User: The target is a DUF1934 domain-containing protein.

Target sequence: MLSGRNSKGEVERENSTEIFDKIEKGKKKCETIMKIRMRNQIKLDDQIELIDQIYDVEWTQKGDYHYLLYKNEEKEKVVLKFNADKLTMTRFSKPKSILSFVKDSQHLVAIPTPLGVQQFVTDTQHYHLDVDNQALELHYNLKRADDDQLFASYQMKIEWKEEKIEN

Starting nanobody, numbered sequentially along the chain: QVQLQESGGGLVQAGGSLRLSCTTSGFSIIFFSLSWFRQAPGEEREFVGRIDSSGGSTRYADSVKGRFTISRDNAKNTFYLQMNSLKTEDTAVYYCAADSARNLRFYWGQGTQVTVSS

Structure prediction before any mutation:
């Protein structure tokens, strides 16, 4: 629950199960399918790694939040919950992983490692949501909490768009 | 399911050498960094060394620097720990752990025993 609280002091409730059920029921004879494309430039030490991943995705809106639901390459459910100011990524692994990114802000995240649970900080450098073009740009540093040492830097662009399924 | 399996442990005399392997299934190692850890009886698990996902950068705990070498063979989906000039204090269960910066989680195996006799 390290990233489960917001500036209002409330514990945000997860409704991912309901959202995934809705996706399963809504995927009937559809001529189109929505895709999420996640492009990520990762700087680790002096190396740059470019990642380009595409998944089937379901887009839902509730209030001022958007939800993107997909299954990753390991068949785990992932929920992106976001608005103009923040994004929370929940990966339903064992244990569950929660990363929070707040515009111009830092947030703690706990990551299980062979040496025990380690505290990291997401330090968000740039956050821009363009709903009209269905794109989100997120740049952040990941740092160790105990010594503030940079682990990696990320420049991520997330796009989601319907694509026609060829008949 | 991602799986890591260590092998190559055993009994060796002090001053000898041993090579451990860490073989993965369920993912390609190309995008993963790998760390070796060890745990002696009654002690906390400690870092031994790491090789990054690019394959060129390694770093080691001071206690093993100059004696241990980590390498990778992406075609064989395998990481290695070459241990030379072994000492009795190197006796431990050795674990490999793989991680990727893009998904920020670790995978690790059950370990392999290394015993260094005097």
């Amino acid at each position: 629950m390290l990233s489960g609280r917001n500036s209002k002091g409330e514990v945000e409730r997860e409704n991912s199960t309901e959202i995934f059920d809705k996706i399963e029921k809504g995927k009937k004879k559809c001529e189109t399918i929505m895709k999420i494309r996640m492009r990520n430039q990762i700087k680790l030490d002096d190396q740059i790694e470019l990642i380009d991943q595409i998944y089937d995705v379901e887009w839902t809106q509730k209030g001022d939040y958007h939800y993107l639901l997909y299954k990753n390459e390991e068949k785990e459910k992932v929920v992106l919950k976001f608005n103009a100011d923040k994004l929370t990524m929940t990966r339903f692994s064992k244990p569950k992983s929660i990363l929070s990114f707040v515009k111009d802000s830092q947030h703690l995240v706990a990551i299980p490692t062979p040496l025990g649970v380690q505290q990291f900080v997401t330090d968000t450098q740039h956050y821009h949501l363009d709903v009209d073009n269905q794109a989100l740009e997120l740049h952040y540093n990941l740092k160790r909490a105990d010594d503030d040492q940079l682990f990696a830097s990320y420049q991520m662009k997330i796009e989601w768009k319907e694509e026609k399924i060829e008949n | 399911q991602v799986q890591l399996q260590e092998s190559g442990g055993g009994l060796v005399q002090a001053g000898g050498s041993l090579r451990l392997s860490c073989t993965t299934s369920g993912f390609s190692i190309i995008f993963f960094s790998l760390s070796w850890f060890r745990q002696a009886p009654g002690e906390e698990r400690e870092f031994v060394g790491r090789i990054d996902s690019s394959g060129g950068s390694t770093r080691y705990a001071d206690s093993v620097k100059g004696r241990f070498t980590i390498s990778r063979d992406n075609a064989k989906n395998t990481f290695y720990l070459q241990m030379n000039s072994l000492k009795t204090e190197d006796t431990a269960v050795y674990y490999c752990a793989a991680d990727s910066a893009r998904n920020l989680r670790f995978y690790w195996g059950q370990g392999t025993q290394v015993t260094v006799s005097s």

Expert: All structures and binding effects discussed here are computed predictions, not measurements.

User: Would the nanobody's R50L/R102F variant bind better or worse than the starting design?

Expert: Far worse, by prediction, so the start remains the baseline. Binder Arg50 in CDR2 only grazes target Phe151, while Arg102 in CDR3 rests against target Ile51. The variant has no reliable pose, so contacts cannot show which replacement is responsible.

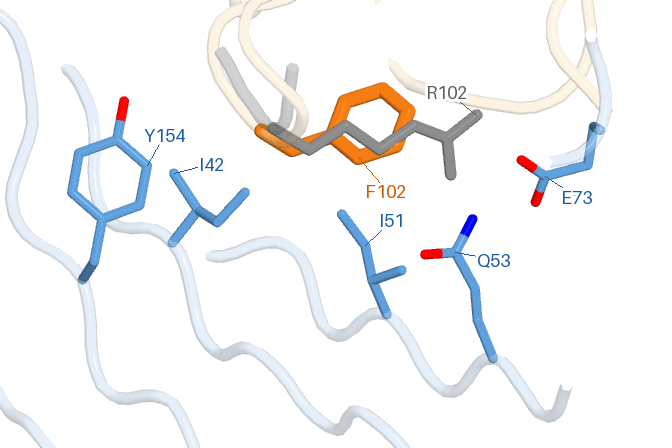
R102F near target Ile51, Gln53 and Glu73, with the old side chain gray, the new one orange and target residues blue. Here and below, any dashes link polar atoms that lie close in one sampled model; the discussion ignores those that don't recur across predictions.

User: Does D52Q favour binding or disfavour it?

Expert: Neither, the predictions suggest, and the baseline stands. In CDR2, glutamine replaces a like-charge encounter with target Asp45 by a neutral contact. Any relief may be offset by binder Leu104 losing touch with target Ile111.

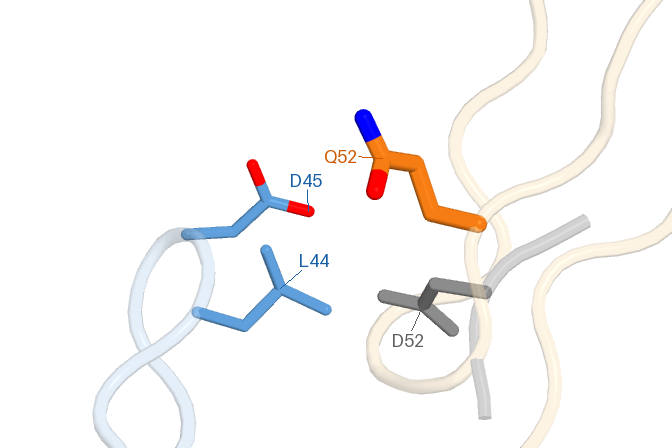
D52Q beside target Leu44 and Asp45.

User: How does F106Y alter the interaction with the target?

Expert: The predicted interaction is enhanced, and this becomes the baseline. Binder Phe106 in CDR3 lies against target Thr113 and Pro114. Tyrosine keeps both and adds target Pro95 and Pro112, so its extra reach probably suits this proline-rich patch.

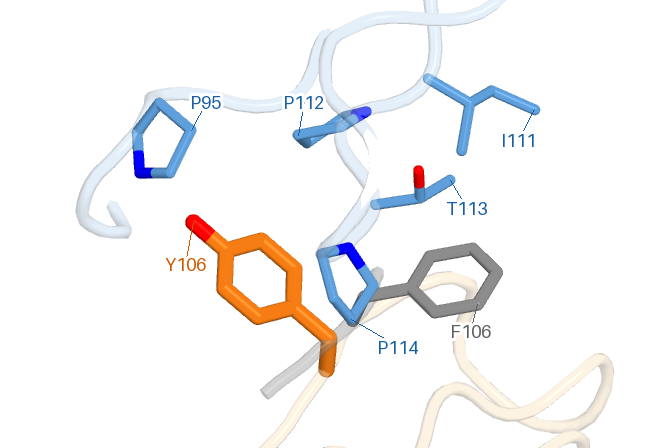
F106Y among target Pro95, Pro112, Thr113 and Pro114.

User: Would you expect F31Y/G55N to destabilise the complex?

Expert: Yes, the complex is predicted to be destabilised, so both are dropped. Binder Phe31 in CDR1 touches target Leu44, Gln47, Ile48 and Glu49, whereas tyrosine keeps only Glu49. In CDR2, Gly55's backbone hydrogen bond to target Asp45 fades to a glancing contact with asparagine. Either loss could matter.

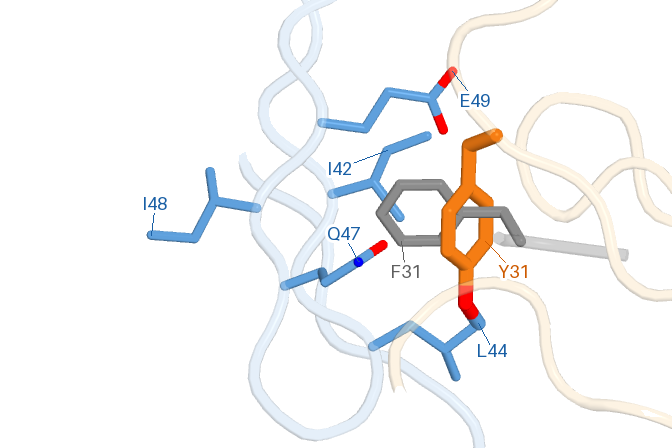
F31Y near target Leu44, Gln47, Ile48 and Glu49.

User: Does R105G/Y106F leave affinity intact?

Expert: No, predicted affinity drops sharply, and the baseline holds. No dependable pose emerges. Glycine removes the binder side chain that forms a salt bridge with target Glu76 and leans on target Glu74 and Arg91, while Y106F undoes the earlier gain. The starting design tolerates Phe106, which casts suspicion on R105G without isolating it.

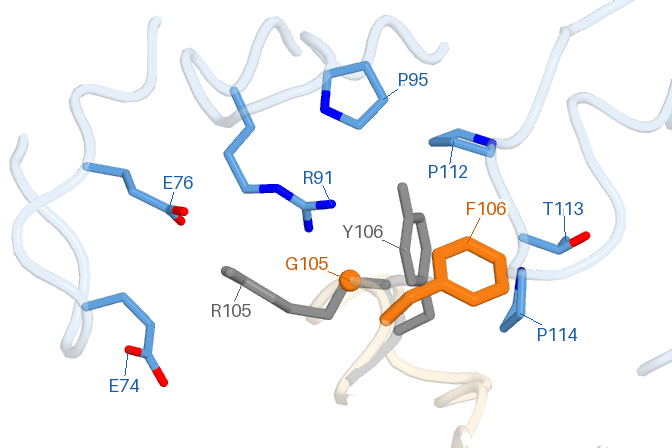
R105G/Y106F laid onto the earlier design's pose, near target Glu76, Arg91 and Pro114.

User: Does A101I/R105D bring about stronger binding than the baseline?

Expert: No, modelled binding weakens greatly, and neither is kept. Binder Ala101 touches target Phe151 and makes a backbone hydrogen bond to target Tyr154. Isoleucine may crowd that spot, and aspartate at 105 may repel target Glu76. Without a trustworthy pose, both explanations remain inferences.

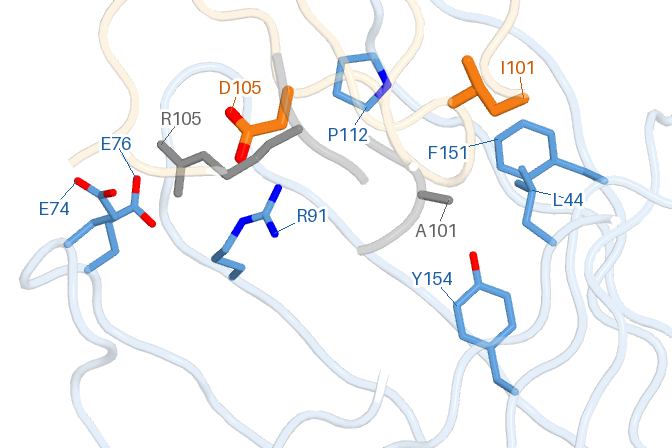
A101I/R105D laid onto the earlier design's pose, near target Glu76, Phe151 and Tyr154.

User: Would F32L/D99F bind better or worse than the baseline?

Expert: Better, by prediction, and both mutations carry forward. Binder Asp99 in CDR3 touches target Pro114, while Phe99 meets target Phe151 in a shifted pose. Neither residue at binder position 32 makes a lasting contact. Trading a charge for a ring plausibly suits this hydrophobic surface, though F32L could contribute indirectly.

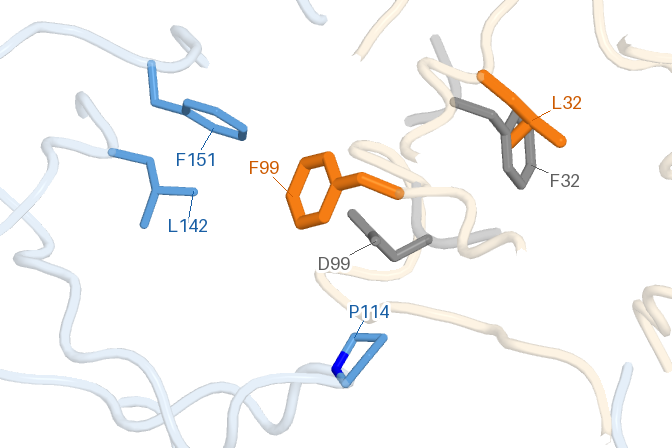
F32L/D99F with target Pro114, Leu142 and Phe151.

User: Does F99Y favour binding or disfavour it?

Expert: Neither, as modelled, so the binder keeps Phe99. Both rings sit against target Phe151, and the hydroxyl seems to add little. Elsewhere, binder Arg102 gains a salt bridge to target Glu49, while binder Ser53 loses a hydrogen bond to target Gln47.

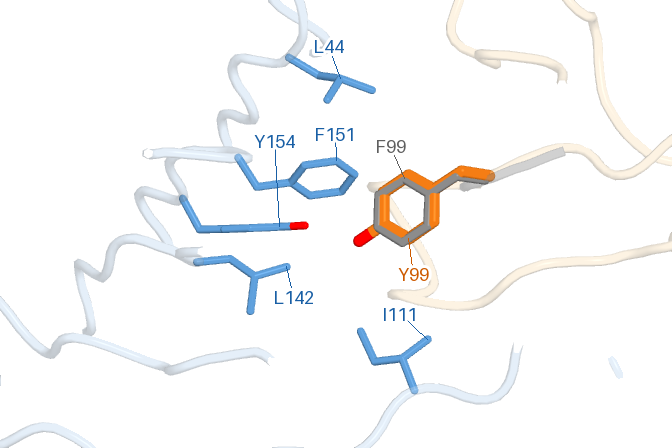
F99Y near target Ile111, Leu142 and Phe151.

User: How does S53L/S100A alter the interaction?

Expert: The computed interaction is enhanced, making this the baseline. Binder Ser53 in CDR2 hydrogen-bonds to target Asp45 and Gln47, while leucine instead nestles against target Leu44 and Phe151. Burying nonpolar surface may outweigh those bonds. Binder position 100 has no consistent contact before or after, but this round cannot separate the two mutations.

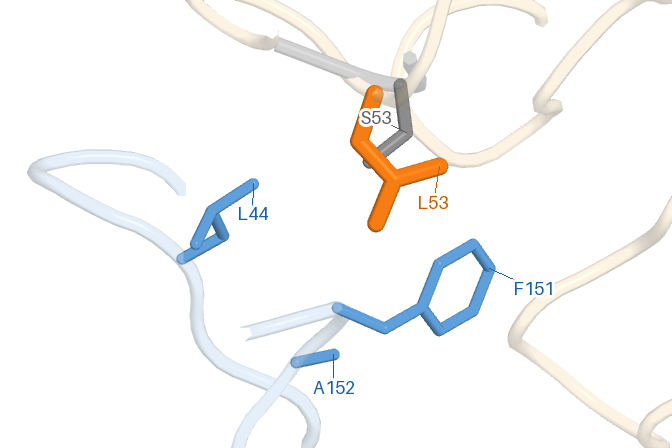
S53L near target Leu44, Phe151 and Ala152, with the old binder laid onto the new pose.

User: Would you expect L104V to destabilise the complex?

Expert: Yes, lower stability is predicted, so the binder retains Leu104. This CDR3 residue contacts target Leu99 and Leu142 and makes a backbone hydrogen bond to target Arg91. Valine touches target Leu99 and Tyr154 but loses Leu142 and the bond, perhaps because it is shorter and branches nearer the backbone.

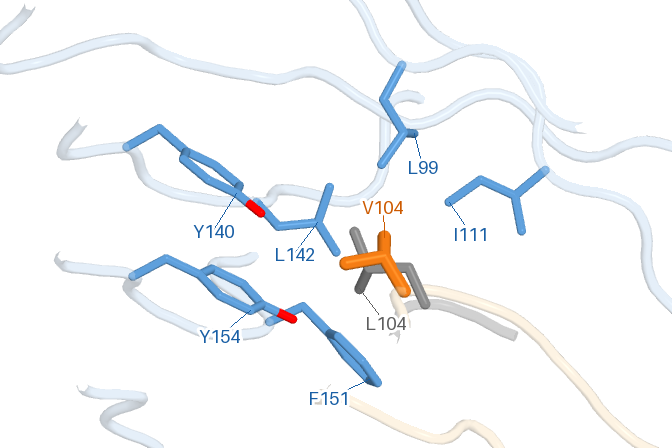
L104V among target Leu99, Leu142 and Tyr154.

User: Does S54A leave affinity intact?

Expert: Yes, predicted affinity is about the same, and the baseline is unchanged. Binder Ser54 in CDR2 only brushes target Leu44 and Asp45. Alanine settles against that leucine, apparently too small a gain to matter.

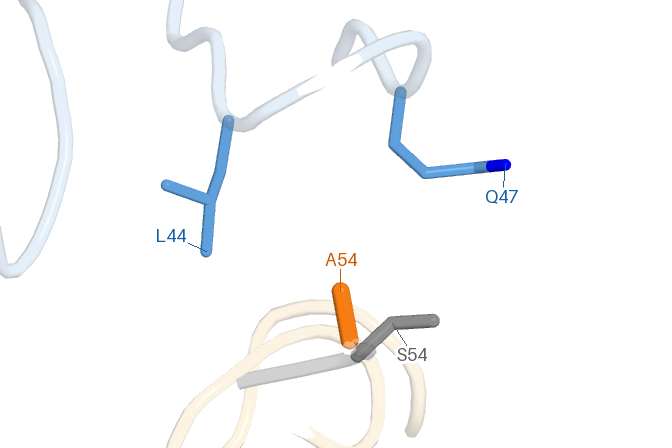
S54A beside target Leu44 and Gln47.

User: Does L104K/Y106L bring about stronger binding?

Expert: No, binding is predicted to weaken, and both are discarded. Binder Lys104 keeps leucine's contacts and adds target Ile111, Tyr154 and Tyr140, hydrogen-bonding to the last. Binder Leu106 keeps target Thr113 and Pro114 but swaps Ile111 for Pro112. Despite the added contacts, burying a charge or losing the aromatic ring may cost more.

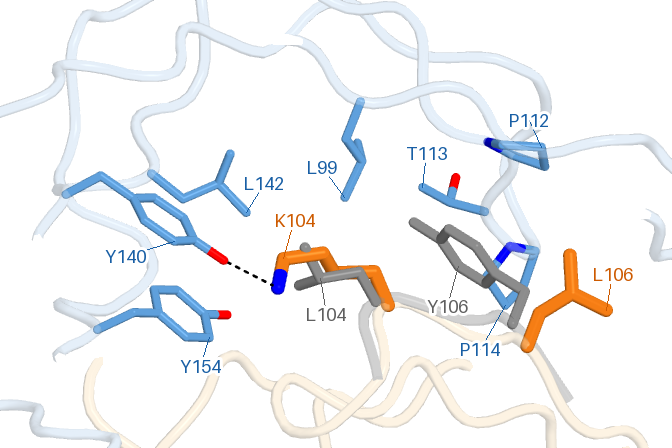
L104K/Y106L with target Leu99, Pro114, Tyr140 and Leu142.

User: Would S54G/A101S bind better or worse than the baseline?

Expert: Worse, by prediction, so neither carries forward. Binder Ser101 preserves the backbone bond to target Tyr154 but loses alanine's contact with target Phe151. Binder Gly54, like serine, hardly reaches the target. A hydroxyl may suit the aromatic patch poorly, or glycine may loosen CDR2.

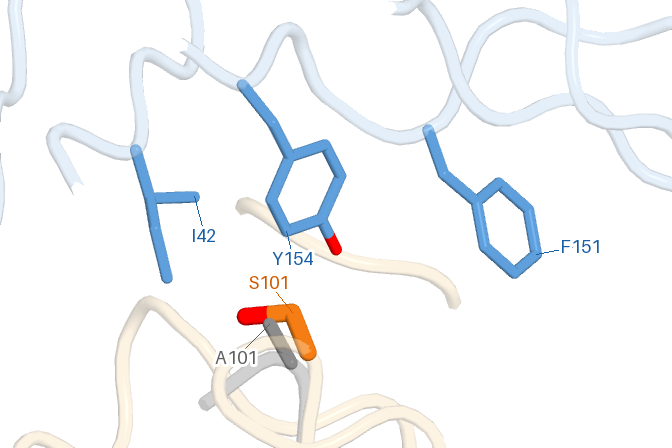
A101S near target Ile42, Phe151 and Tyr154.

User: Does F99L/L104F favour binding or disfavour it?

Expert: Neither, it seems from the predictions, and the baseline stays. Leucine at binder position 99 keeps target Phe120 and Phe151 but loses Ile111. Binder Phe104 adds target Tyr140 and Tyr154 while giving up the backbone bond to Arg91. Both sites may accept other large hydrophobic residues, or the effects may cancel.

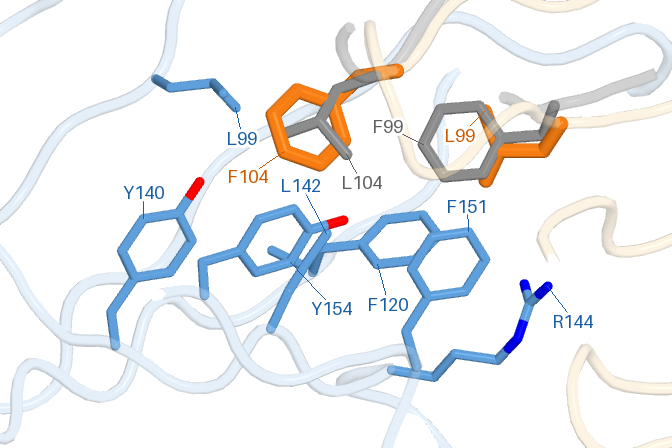
F99L/L104F among target Phe120, Tyr140, Phe151 and Tyr154.

User: How does S33T/L53E alter the interaction?

Expert: The predicted interaction is greatly diminished, and both are rejected. Binder Ser33 in CDR1 hydrogen-bonds to target Arg144 and contacts target Phe151, whereas threonine merely skims that ring. Binder Glu53 keeps target Leu44 but loses Phe151 and brings negative charge near target Asp45. Repulsion and lost contacts could both contribute.

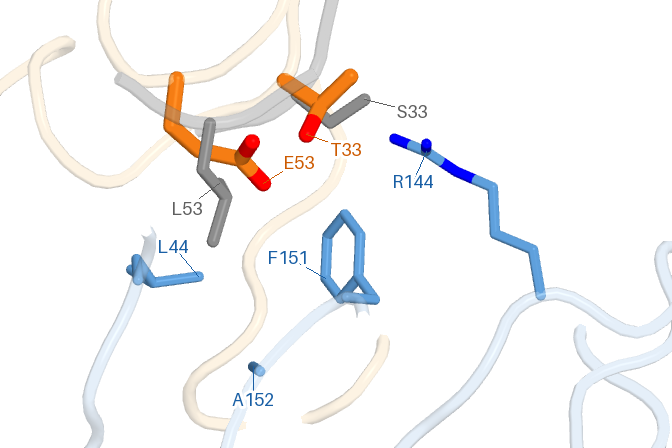
S33T/L53E with target Leu44, Arg144 and Phe151.

User: Which design comes out best overall?

Expert: The F32L/S53L/D99F/S100A/F106Y variant, which is predicted to bind far better than the start and has a confidently modelled interface.

Final sequence: QVQLQESGGGLVQAGGSLRLSCTTSGFSIIFLSLSWFRQAPGEEREFVGRIDLSGGSTRYADSVKGRFTISRDNAKNTFYLQMNSLKTEDTAVYYCAAFAARNLRYYWGQGTQVTVSS

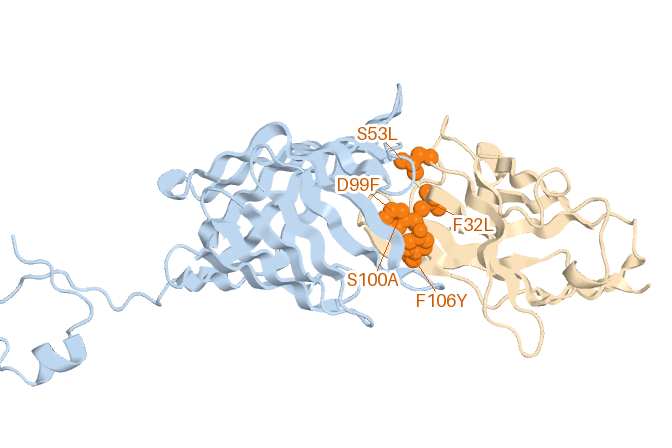
The whole final complex, with the target pale blue, the binder pale orange and side chains that differ from the start as orange spheres.

User: What does this target want from a binder?

Expert: The predictions favour nonpolar cover around target Phe151, supplied by binder Leu53, Phe99 and a small Ala101. Tyrosine serves about as well at 99. They also favour a hydrophobic residue at binder position 104 long enough to reach target Leu142, Tyr106 against target Thr113 and Pro114, and Phe31 along the target strand from Gln47 to Glu49. Binder framework residues Phe37 and Trp108 help enclose target Pro114.

Polar partners complete the modelled interface. Binder Arg105 pairs with target Glu76, Arg102 with target Glu49, and Arg59 with target Asp146 and Asp147, while binder Ser33 and Asp52 hold target Arg144.

On the binder, the predictions disfavour valine at 104. From paired mutations, and so less certainly, they also argue against replacing Arg105, putting charge at 53 or 104, and making 101 bulky or polar.